Nanobody substitutions at a nonpolar surface of a fungal AP complex sigma subunit

A surface made mostly of hydrocarbon offers much to bury but few directional bonds to hold a partner in register. This site on the fungal AP complex subunit sigma poses that problem: nonpolar side chains from strands, loops and a helical segment lie among a few charged groups, which need either water or a polar partner. All structures and binding effects described here are predicted by computation, and none is measured.

Target sequence: MIHAVIIFNTSGVPRLTKFYTPIHRSSQALVRRIYSLISTRTGGLCNFLDAPELEDFLGQKDEGEKLRVVYRSYATLHFVFVVDSAESELGILDLIQACY

Starting nanobody sequence: QVQLVESGGGLVQPRGSLRLSCAASGFTFPIIISSWYRQAPGKEREMVSTILGSGSSKNYSDSVKGRFTISRDNAKNTVYLHMNSLKPEDTAVYYCNALGIGEDPWGQGTQVTVSS

Here is the predicted structure of the unmutated complex.
């Protein structure tokens, strides 16, 4: 399942934030956390990562559901999907590329 | 100029079926995710179903799983909600939403009423 879609610029200003599961904390705090996860990654790293710290923000707290961040940067925008194990990371990356 | 137009709502008896349509126009970039939401009287709007713009990765709320099916016709830029085994608790205004780059429009809604 896709839990969230976030688009922000290189400065971390959100252009779009959309939630598909309940959010348990501030959406601004979630966006800042995601931006810090992505902005510190070097360009040679994979476009997806495990993000257990986001479990405090999204989804059912008592399920132990594993969240991943799938992202891609095009021009000045970061396209970010927060997903669970039911989603194909390659399928999400292909979708992002088709949107660009 | 971005526009979503829902259609297909109406009166139906319990265990009946309806197909809702959401026609999209005016998008500059491809739609990322299409969604159906509903709002019953006195309740908050709730997510019903989502579909990726590719037509893959479909999700349903627990209340509609196994009864509703979301689909997409990319040639018509239209998203459908096939509703089967309808119950009185499905009575609501149904809204479509389309998420694009810089755009998150909603339709005006279409009324679905399930009564004996």
């Amino acid at each position: 399942m896709i839990h969230a879609v976030i688009i922000f610029n290189t400065s971390g200003v959100p252009r779009l934030t959309k939630f598909y599961t309940p959010i348990h904390r501030s959406s601004q705090a979630l966006v800042r956390r995601i931006y810090s996860l992505i902005s510190t990654r070097t360009g040679g790293l994979c476009n997806f990562l495990d993000a257990p710290e986001l479990e405090d923000f999204l989804g059912q707290k008592d399920e132990g559901e594993k969240l991943r961040v799938v992202y891609r940067s095009y021009a000045t925008l970061h396209f970010v999907f927060v997903v669970d194990s039911a989603e194909s990371e390659l399928g999400i990356l292909d979708l992002i590329q088709a949107c660009y | 100029q971005v526009q979503l137009v829902e259609s297909g709502g109406g009166l139906v008896q319990p265990r009946g079926s309806l197909r809702l349509s959401c026609a999209a126009s005016g998008f500059t970039f491809p739609i990322i995710i299409s969604s159906w939401y509903r709002q019953a009287p006195g309740k908050e709007r709730e997510m019903v179903s989502t579909i990726l713009g590719s037509g893959s990765s479909k999700n349903y709320s627990d209340s509609v799983k196994g009864r509703f099916t979301i689909s997409r016709d990319n040639a018509k830029n239209t998203v459908y909600l096939h509703m089967n085994s309808l119950k009185p608790e499905d009575t609501a205004v149904y809204y479509c939403n389309a998420l694009g780059i810089g755009e998150d429009p909603w339709g005006q809604g279409t009324q679905v009423t399930v009564s004996s």

Residues are numbered sequentially along each chain, without an antibody numbering scheme. Each trial modifies the parent, meaning the best design so far, and substitutions always refer to the nanobody and its binding loops, CDR1 to CDR3.

(1) E103->V replaces a CDR3 glutamate that has no steady contact with the target. Modeling suggests that the binder retains about the same affinity, and the parent is kept. Valine finds no lasting partner either, so neither the charge nor the hydrocarbon seems to matter much here.

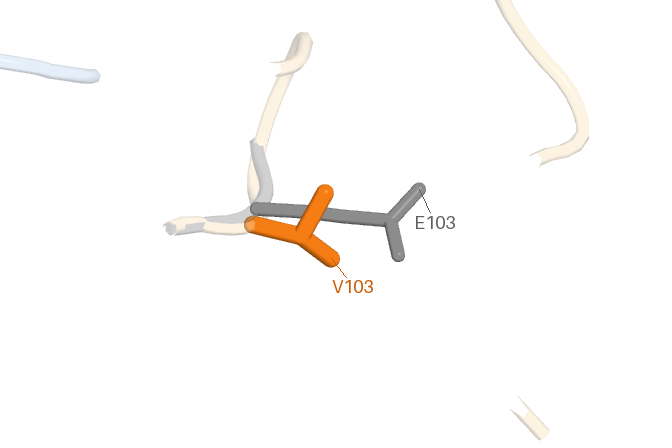
E103->V, with the old side chain gray and the new one orange; target residues, blue in the close-ups, are too distant to be drawn here. Each close-up shows one of several predicted models, with close polar atoms joined by dashes; a bond that most other predictions lack is treated as absent in the text.

(2) N59->S/L99->F shortens a CDR2 residue resting on target M1 and enlarges a CDR3 leucine lying against the target's strand residues V5, L16 and K18. Predicted affinity turns out lower, and the parent stays. The variant has no reliable placement on the target. A rigid ring may fit the strand surface less well than leucine, although the serine could also be responsible.

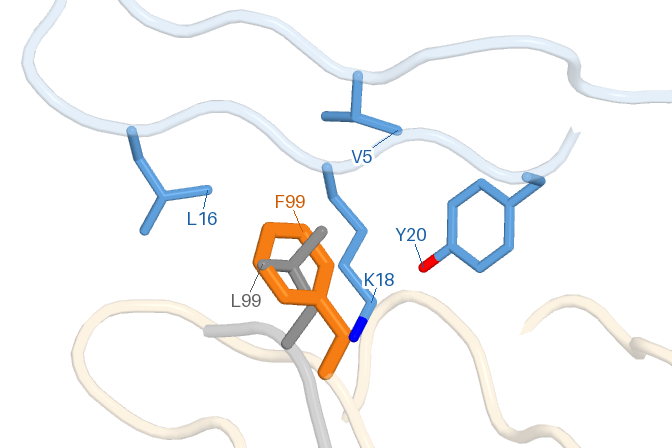
L99->F beside target V5, L16, K18 and Y20.

(3) L52->V/N59->L/L99->W alters the CDR2 leucine that touches target I2 and L95, along with the same neighbors of M1 and the strands. In this variant, predicted recognition is far poorer than in the parent, which is retained. No dependable binding geometry emerges. All the new residues are hydrophobic, so nonpolar character alone appears insufficient: valine may fall short, or tryptophan may crowd the strands.

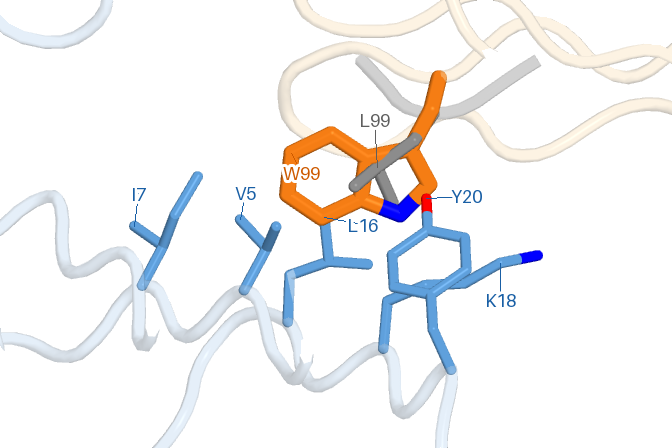
L99->W with target V5, I7, L16, K18 and Y20.

(4) I33->T/G53->K/N59->S changes a CDR1 isoleucine against target I2 and Y20, a CDR2 glycine grazing target L95, and the asparagine on target M1. The binder should bind far less avidly than the parent and is set aside. Its position on the target is uncertain. Bringing a hydroxyl and a charge toward nonpolar surface plausibly carries a desolvation cost, but the substitutions cannot be judged separately.

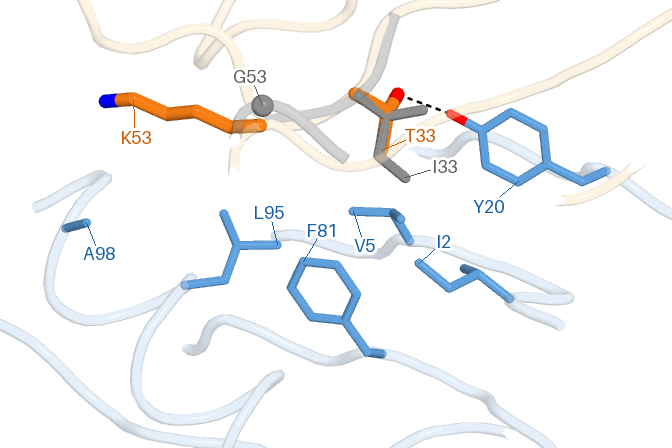
I33->T/G53->K near target I2, V5, Y20, F81, L95 and A98.

(5) S54->T adds a methyl group to a CDR2 serine that only brushes L95 on the target helix. Modeling suggests a gain in affinity, and this variant becomes the parent. T54 now packs against that leucine. The methyl probably closes a small gap while the hydroxyl is preserved.

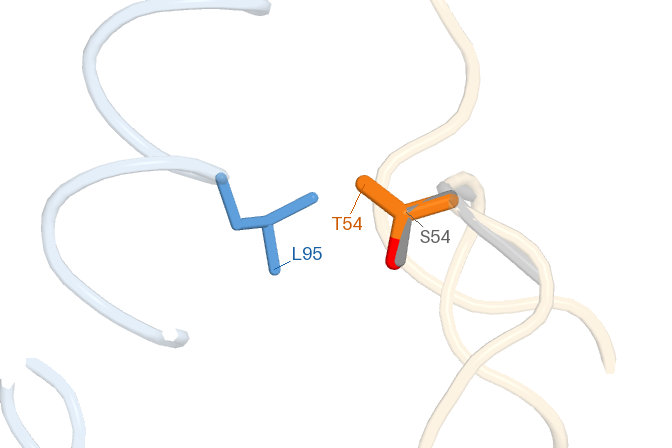
S54->T next to target L95.

(6) S57->V/L99->D replaces the CDR2 serine hydrogen-bonded to target E87 and the leucine on target V5, L16 and K18. Computed affinity is much lower, so the parent stands. The complex cannot be modeled with confidence. Valine's side chain cannot donate a hydrogen bond, and aspartate, despite the nearby lysine, would put charge against hydrocarbon; either could explain the loss.

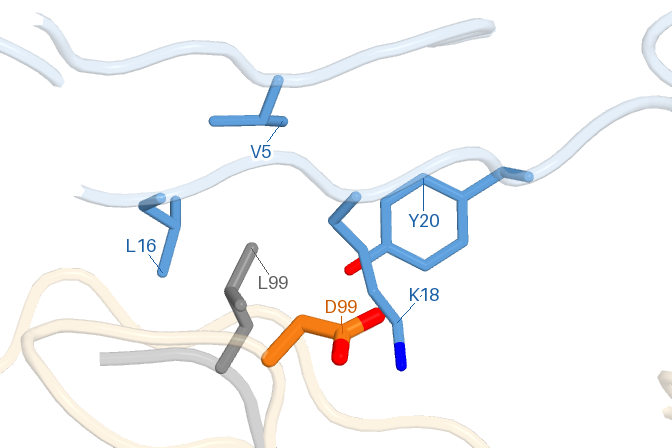
L99->D laid onto the earlier design's pose, with target V5, L16, K18 and Y20.

(7) I32->F/S35->M enlarges two CDR1 residues, the first packed against target F81 and C99, the second only just reaching target Y20. Recognition is predicted to be far poorer than in the parent, and neither substitution is kept. With no trustworthy arrangement to inspect, crowding by one or both larger side chains remains a conjecture.

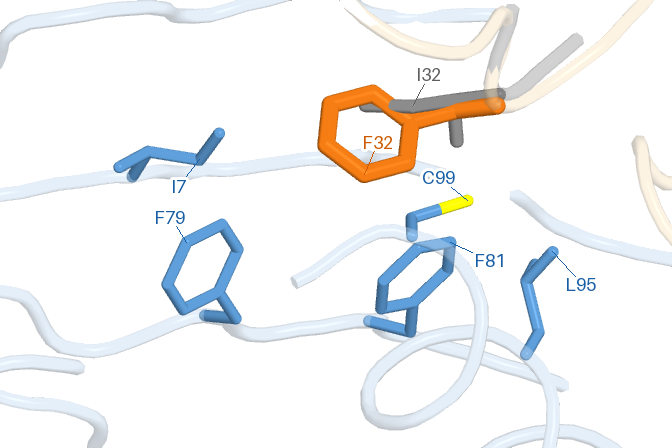
I32->F among target I7, F79, F81, L95 and C99.

(8) I32->L/N59->Y exchanges the isoleucine on target F81 and C99 for its isomer and the asparagine on target M1 for an aromatic residue. The binder should bind more avidly than the parent, and both substitutions are carried forward. L32 lies against target L95 and C99, Y59 still meets M1, and nanobody M47 gains contact with target Y20. Leucine's different branching may suit the helix, or tyrosine may cover the methionine better.

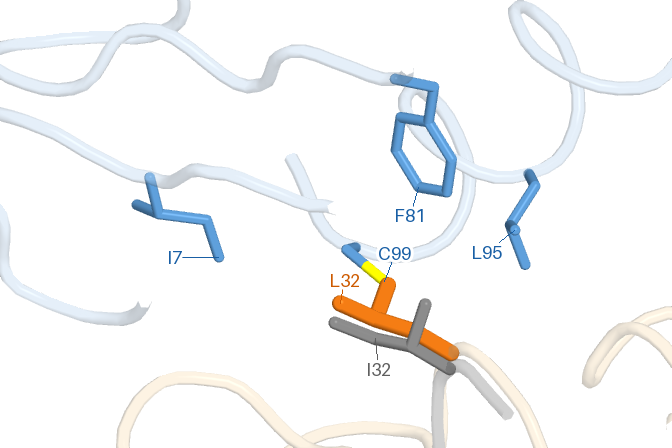
I32->L with target I7, F81, L95 and C99.

(9) Y59->H puts a smaller, more polar ring in place of the tyrosine on target M1. Modeling suggests that affinity is essentially retained, and the parent remains. Histidine keeps the M1 contact, while nanobody M47 loses its contact with target Y20. Neither that contact nor the particular ring appears decisive.

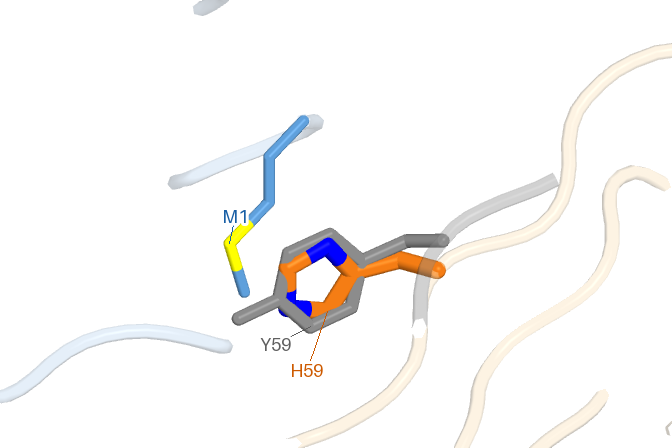
Y59->H against target M1.

(10) L52->G/S57->R removes the side chain that, in this parent, touches target I2, I92 and L95, and replaces the serine bonded to target E87. Predicted affinity turns out far lower, and the variant is dropped. No credible docking is obtained. Arginine could in principle pair with the glutamate, but it may be too long for the space, and glycine would leave a nonpolar patch uncovered.

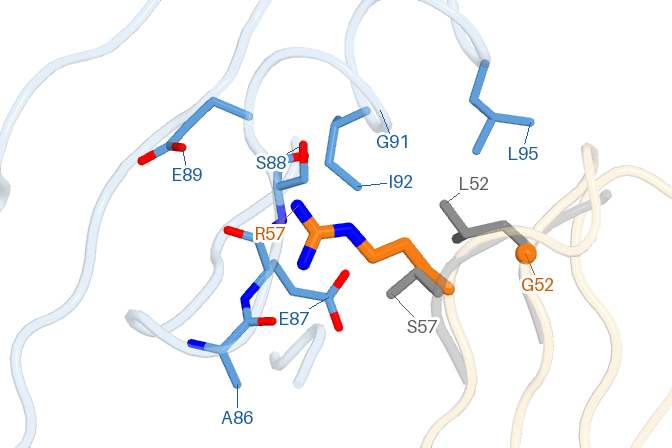
L52->G/S57->R laid onto the earlier design's pose, with target residues including E87, I92 and L95.

(11) G102->Y gives a side chain to a CDR3 glycine that skims target R15 and L16. In this variant, modeled recognition improves over the parent, which it replaces. Y102 packs against R15, and nanobody I101 gains contact with target Y100. Aromatic rings lie favorably against arginine, and replacing glycine may also steady the loop.

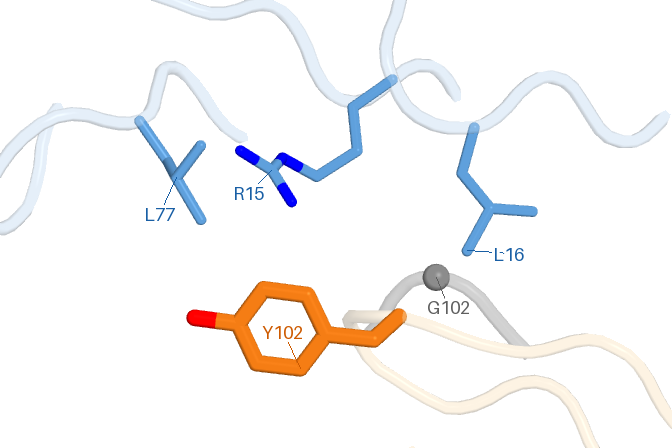
G102->Y near target R15, L16 and L77.

(12) N97->P replaces the CDR3 asparagine that hydrogen-bonds to target K18. The binder is expected to bind much less avidly, leaving the parent in place. Its orientation on the target is no longer well defined. Proline has no side-chain acceptor for the lysine and may also distort the backbone at the base of CDR3.

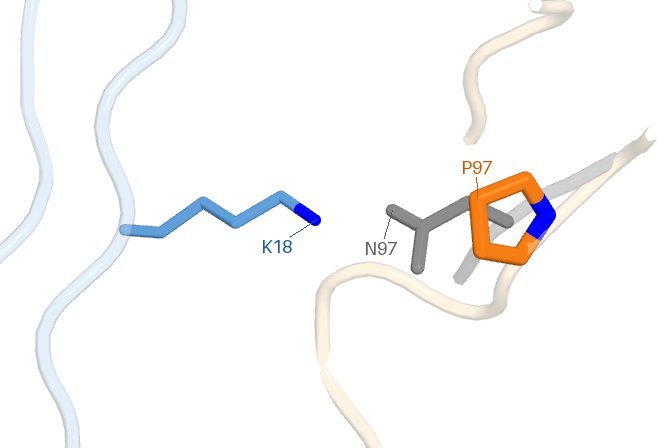
N97->P laid onto the earlier design's pose, beside target K18.

(13) S57->W/Y59->F/N97->Y places aromatic residues where the nanobody hydrogen-bonds to target E87 and K18, and removes the hydroxyl from the ring on target M1. Modeling suggests a large loss of affinity, and the parent is unchanged. No convincing complex results. Bulky rings probably cannot reproduce the short polar links, an inference consistent with the other losing variants at 57 and 97.

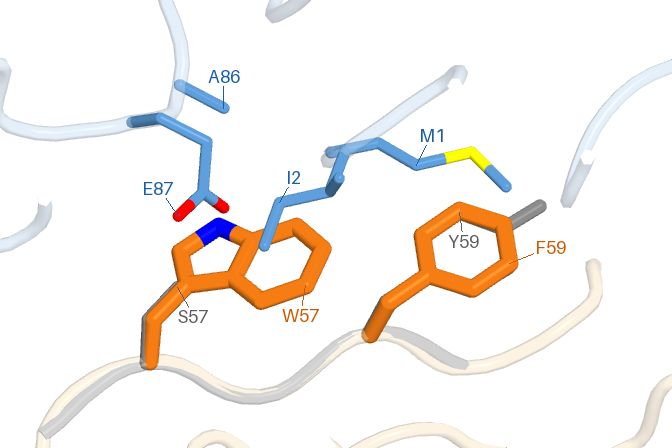
S57->W/Y59->F laid onto the earlier design's pose, with target M1, I2, A86 and E87.

(14) L32->Y introduces a phenol where CDR1 meets target L95 and C99. Computed affinity is far lower, and leucine is kept. Y32 retains those contacts and also reaches target F79 and F81, while nanobody I101 loses target C99. The wider contact does not explain the result. The ring may be too bulky for this nonpolar recess, which would also fit the earlier variant containing phenylalanine.

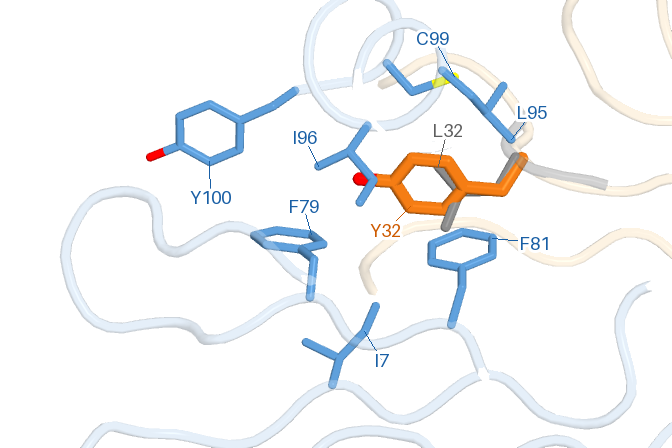
L32->Y surrounded by target I7, F79, F81, L95, I96, C99 and Y100.

(15) F29->G/I31->P/Y59->H changes two CDR1 residues that lightly touch target C99 and L95, respectively, and the tyrosine on target M1. Predicted recognition improves over the parent, and all three substitutions are adopted. G29 has no steady contact, P31 grazes C99 and H59 stays on M1. Nanobody L32 gains target F81, whereas P30 and I101 lose target C99, and M47 loses target Y20. Since Y59->H alone made little difference in an earlier parent, a reshaped CDR1 is the likelier cause, though the contacts give no clear explanation.

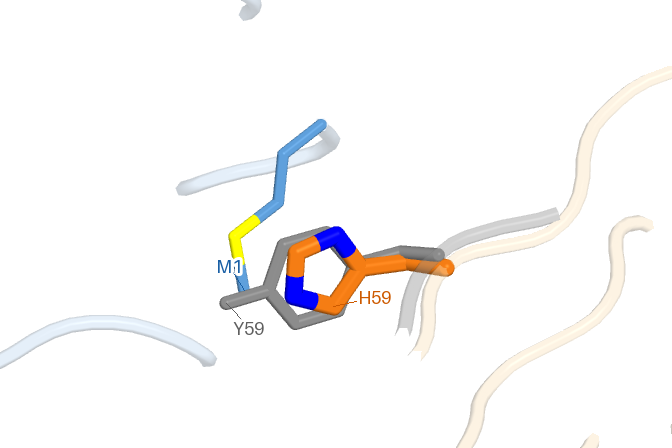
Y59->H beside target M1.

(16) I101->R places a charged side chain where CDR3 meets target F79 and Y100. The binder should bind less avidly than the parent, and isoleucine is retained. Arginine touches the same rings, so the contacts alone do not account for the decline. Partial burial of its charge may cost more than its packing returns.

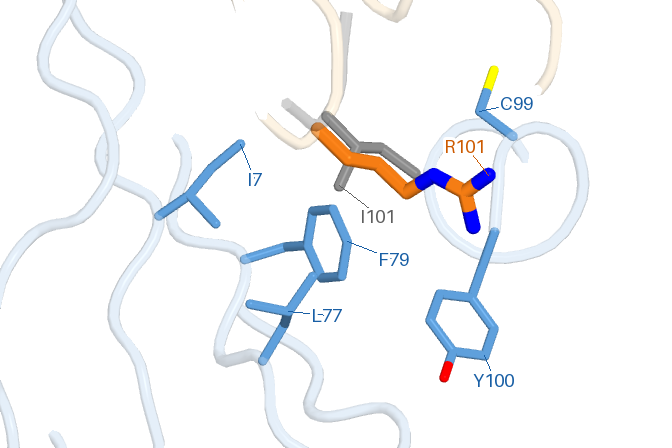
I101->R with target I7, L77, F79, C99 and Y100.

The best design overall is that of trial 15, which differs from the start by F29->G/I31->P/I32->L/S54->T/N59->H/G102->Y. Its interface is modeled with confidence, and it is predicted to bind far better than the starting nanobody.

Final nanobody sequence: QVQLVESGGGLVQPRGSLRLSCAASGFTGPPLISSWYRQAPGKEREMVSTILGTGSSKHYSDSVKGRFTISRDNAKNTVYLHMNSLKPEDTAVYYCNALGIYEDPWGQGTQVTVSS

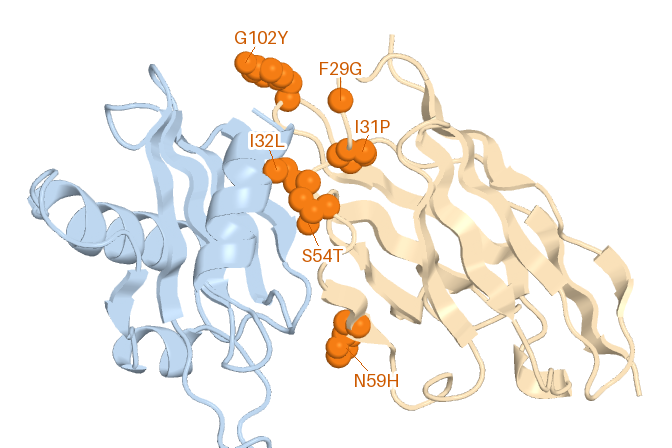
The final complex, with the target pale blue, the nanobody pale orange and side chains that differ from the start as orange spheres.

The predictions favor a core of medium-sized aliphatic side chains on the binder: L32 against target F81 and C99, I33 against I2 and Y20, L52 against I2 and L95, L99 against V5, L16 and K18, and I101 against F79 and Y100. They also favor keeping compact polar partners for the target's charges, with binder S57 at E87, and N97 and D104 at K18. The D104 salt bridge and the packing of binder T50 on target Y20 are present in both the starting and final designs but are untested by substitution.

Around this core, the clearest predicted gains come from threonine at 54 against target L95 and tyrosine at 102 against target R15. Position 59 accepts tyrosine or histidine on target M1, position 103 tolerates glutamate or valine, and glycine at 29 with proline at 31 is favored as part of a combined change. The predictions argue against tyrosine at 32, proline at 97 and arginine at 101. Less certainly, because these changes come only in combinations, they discourage phenylalanine at 32, rings or charge at 99, smaller residues at 33 and 52, and replacement of the serine at 57.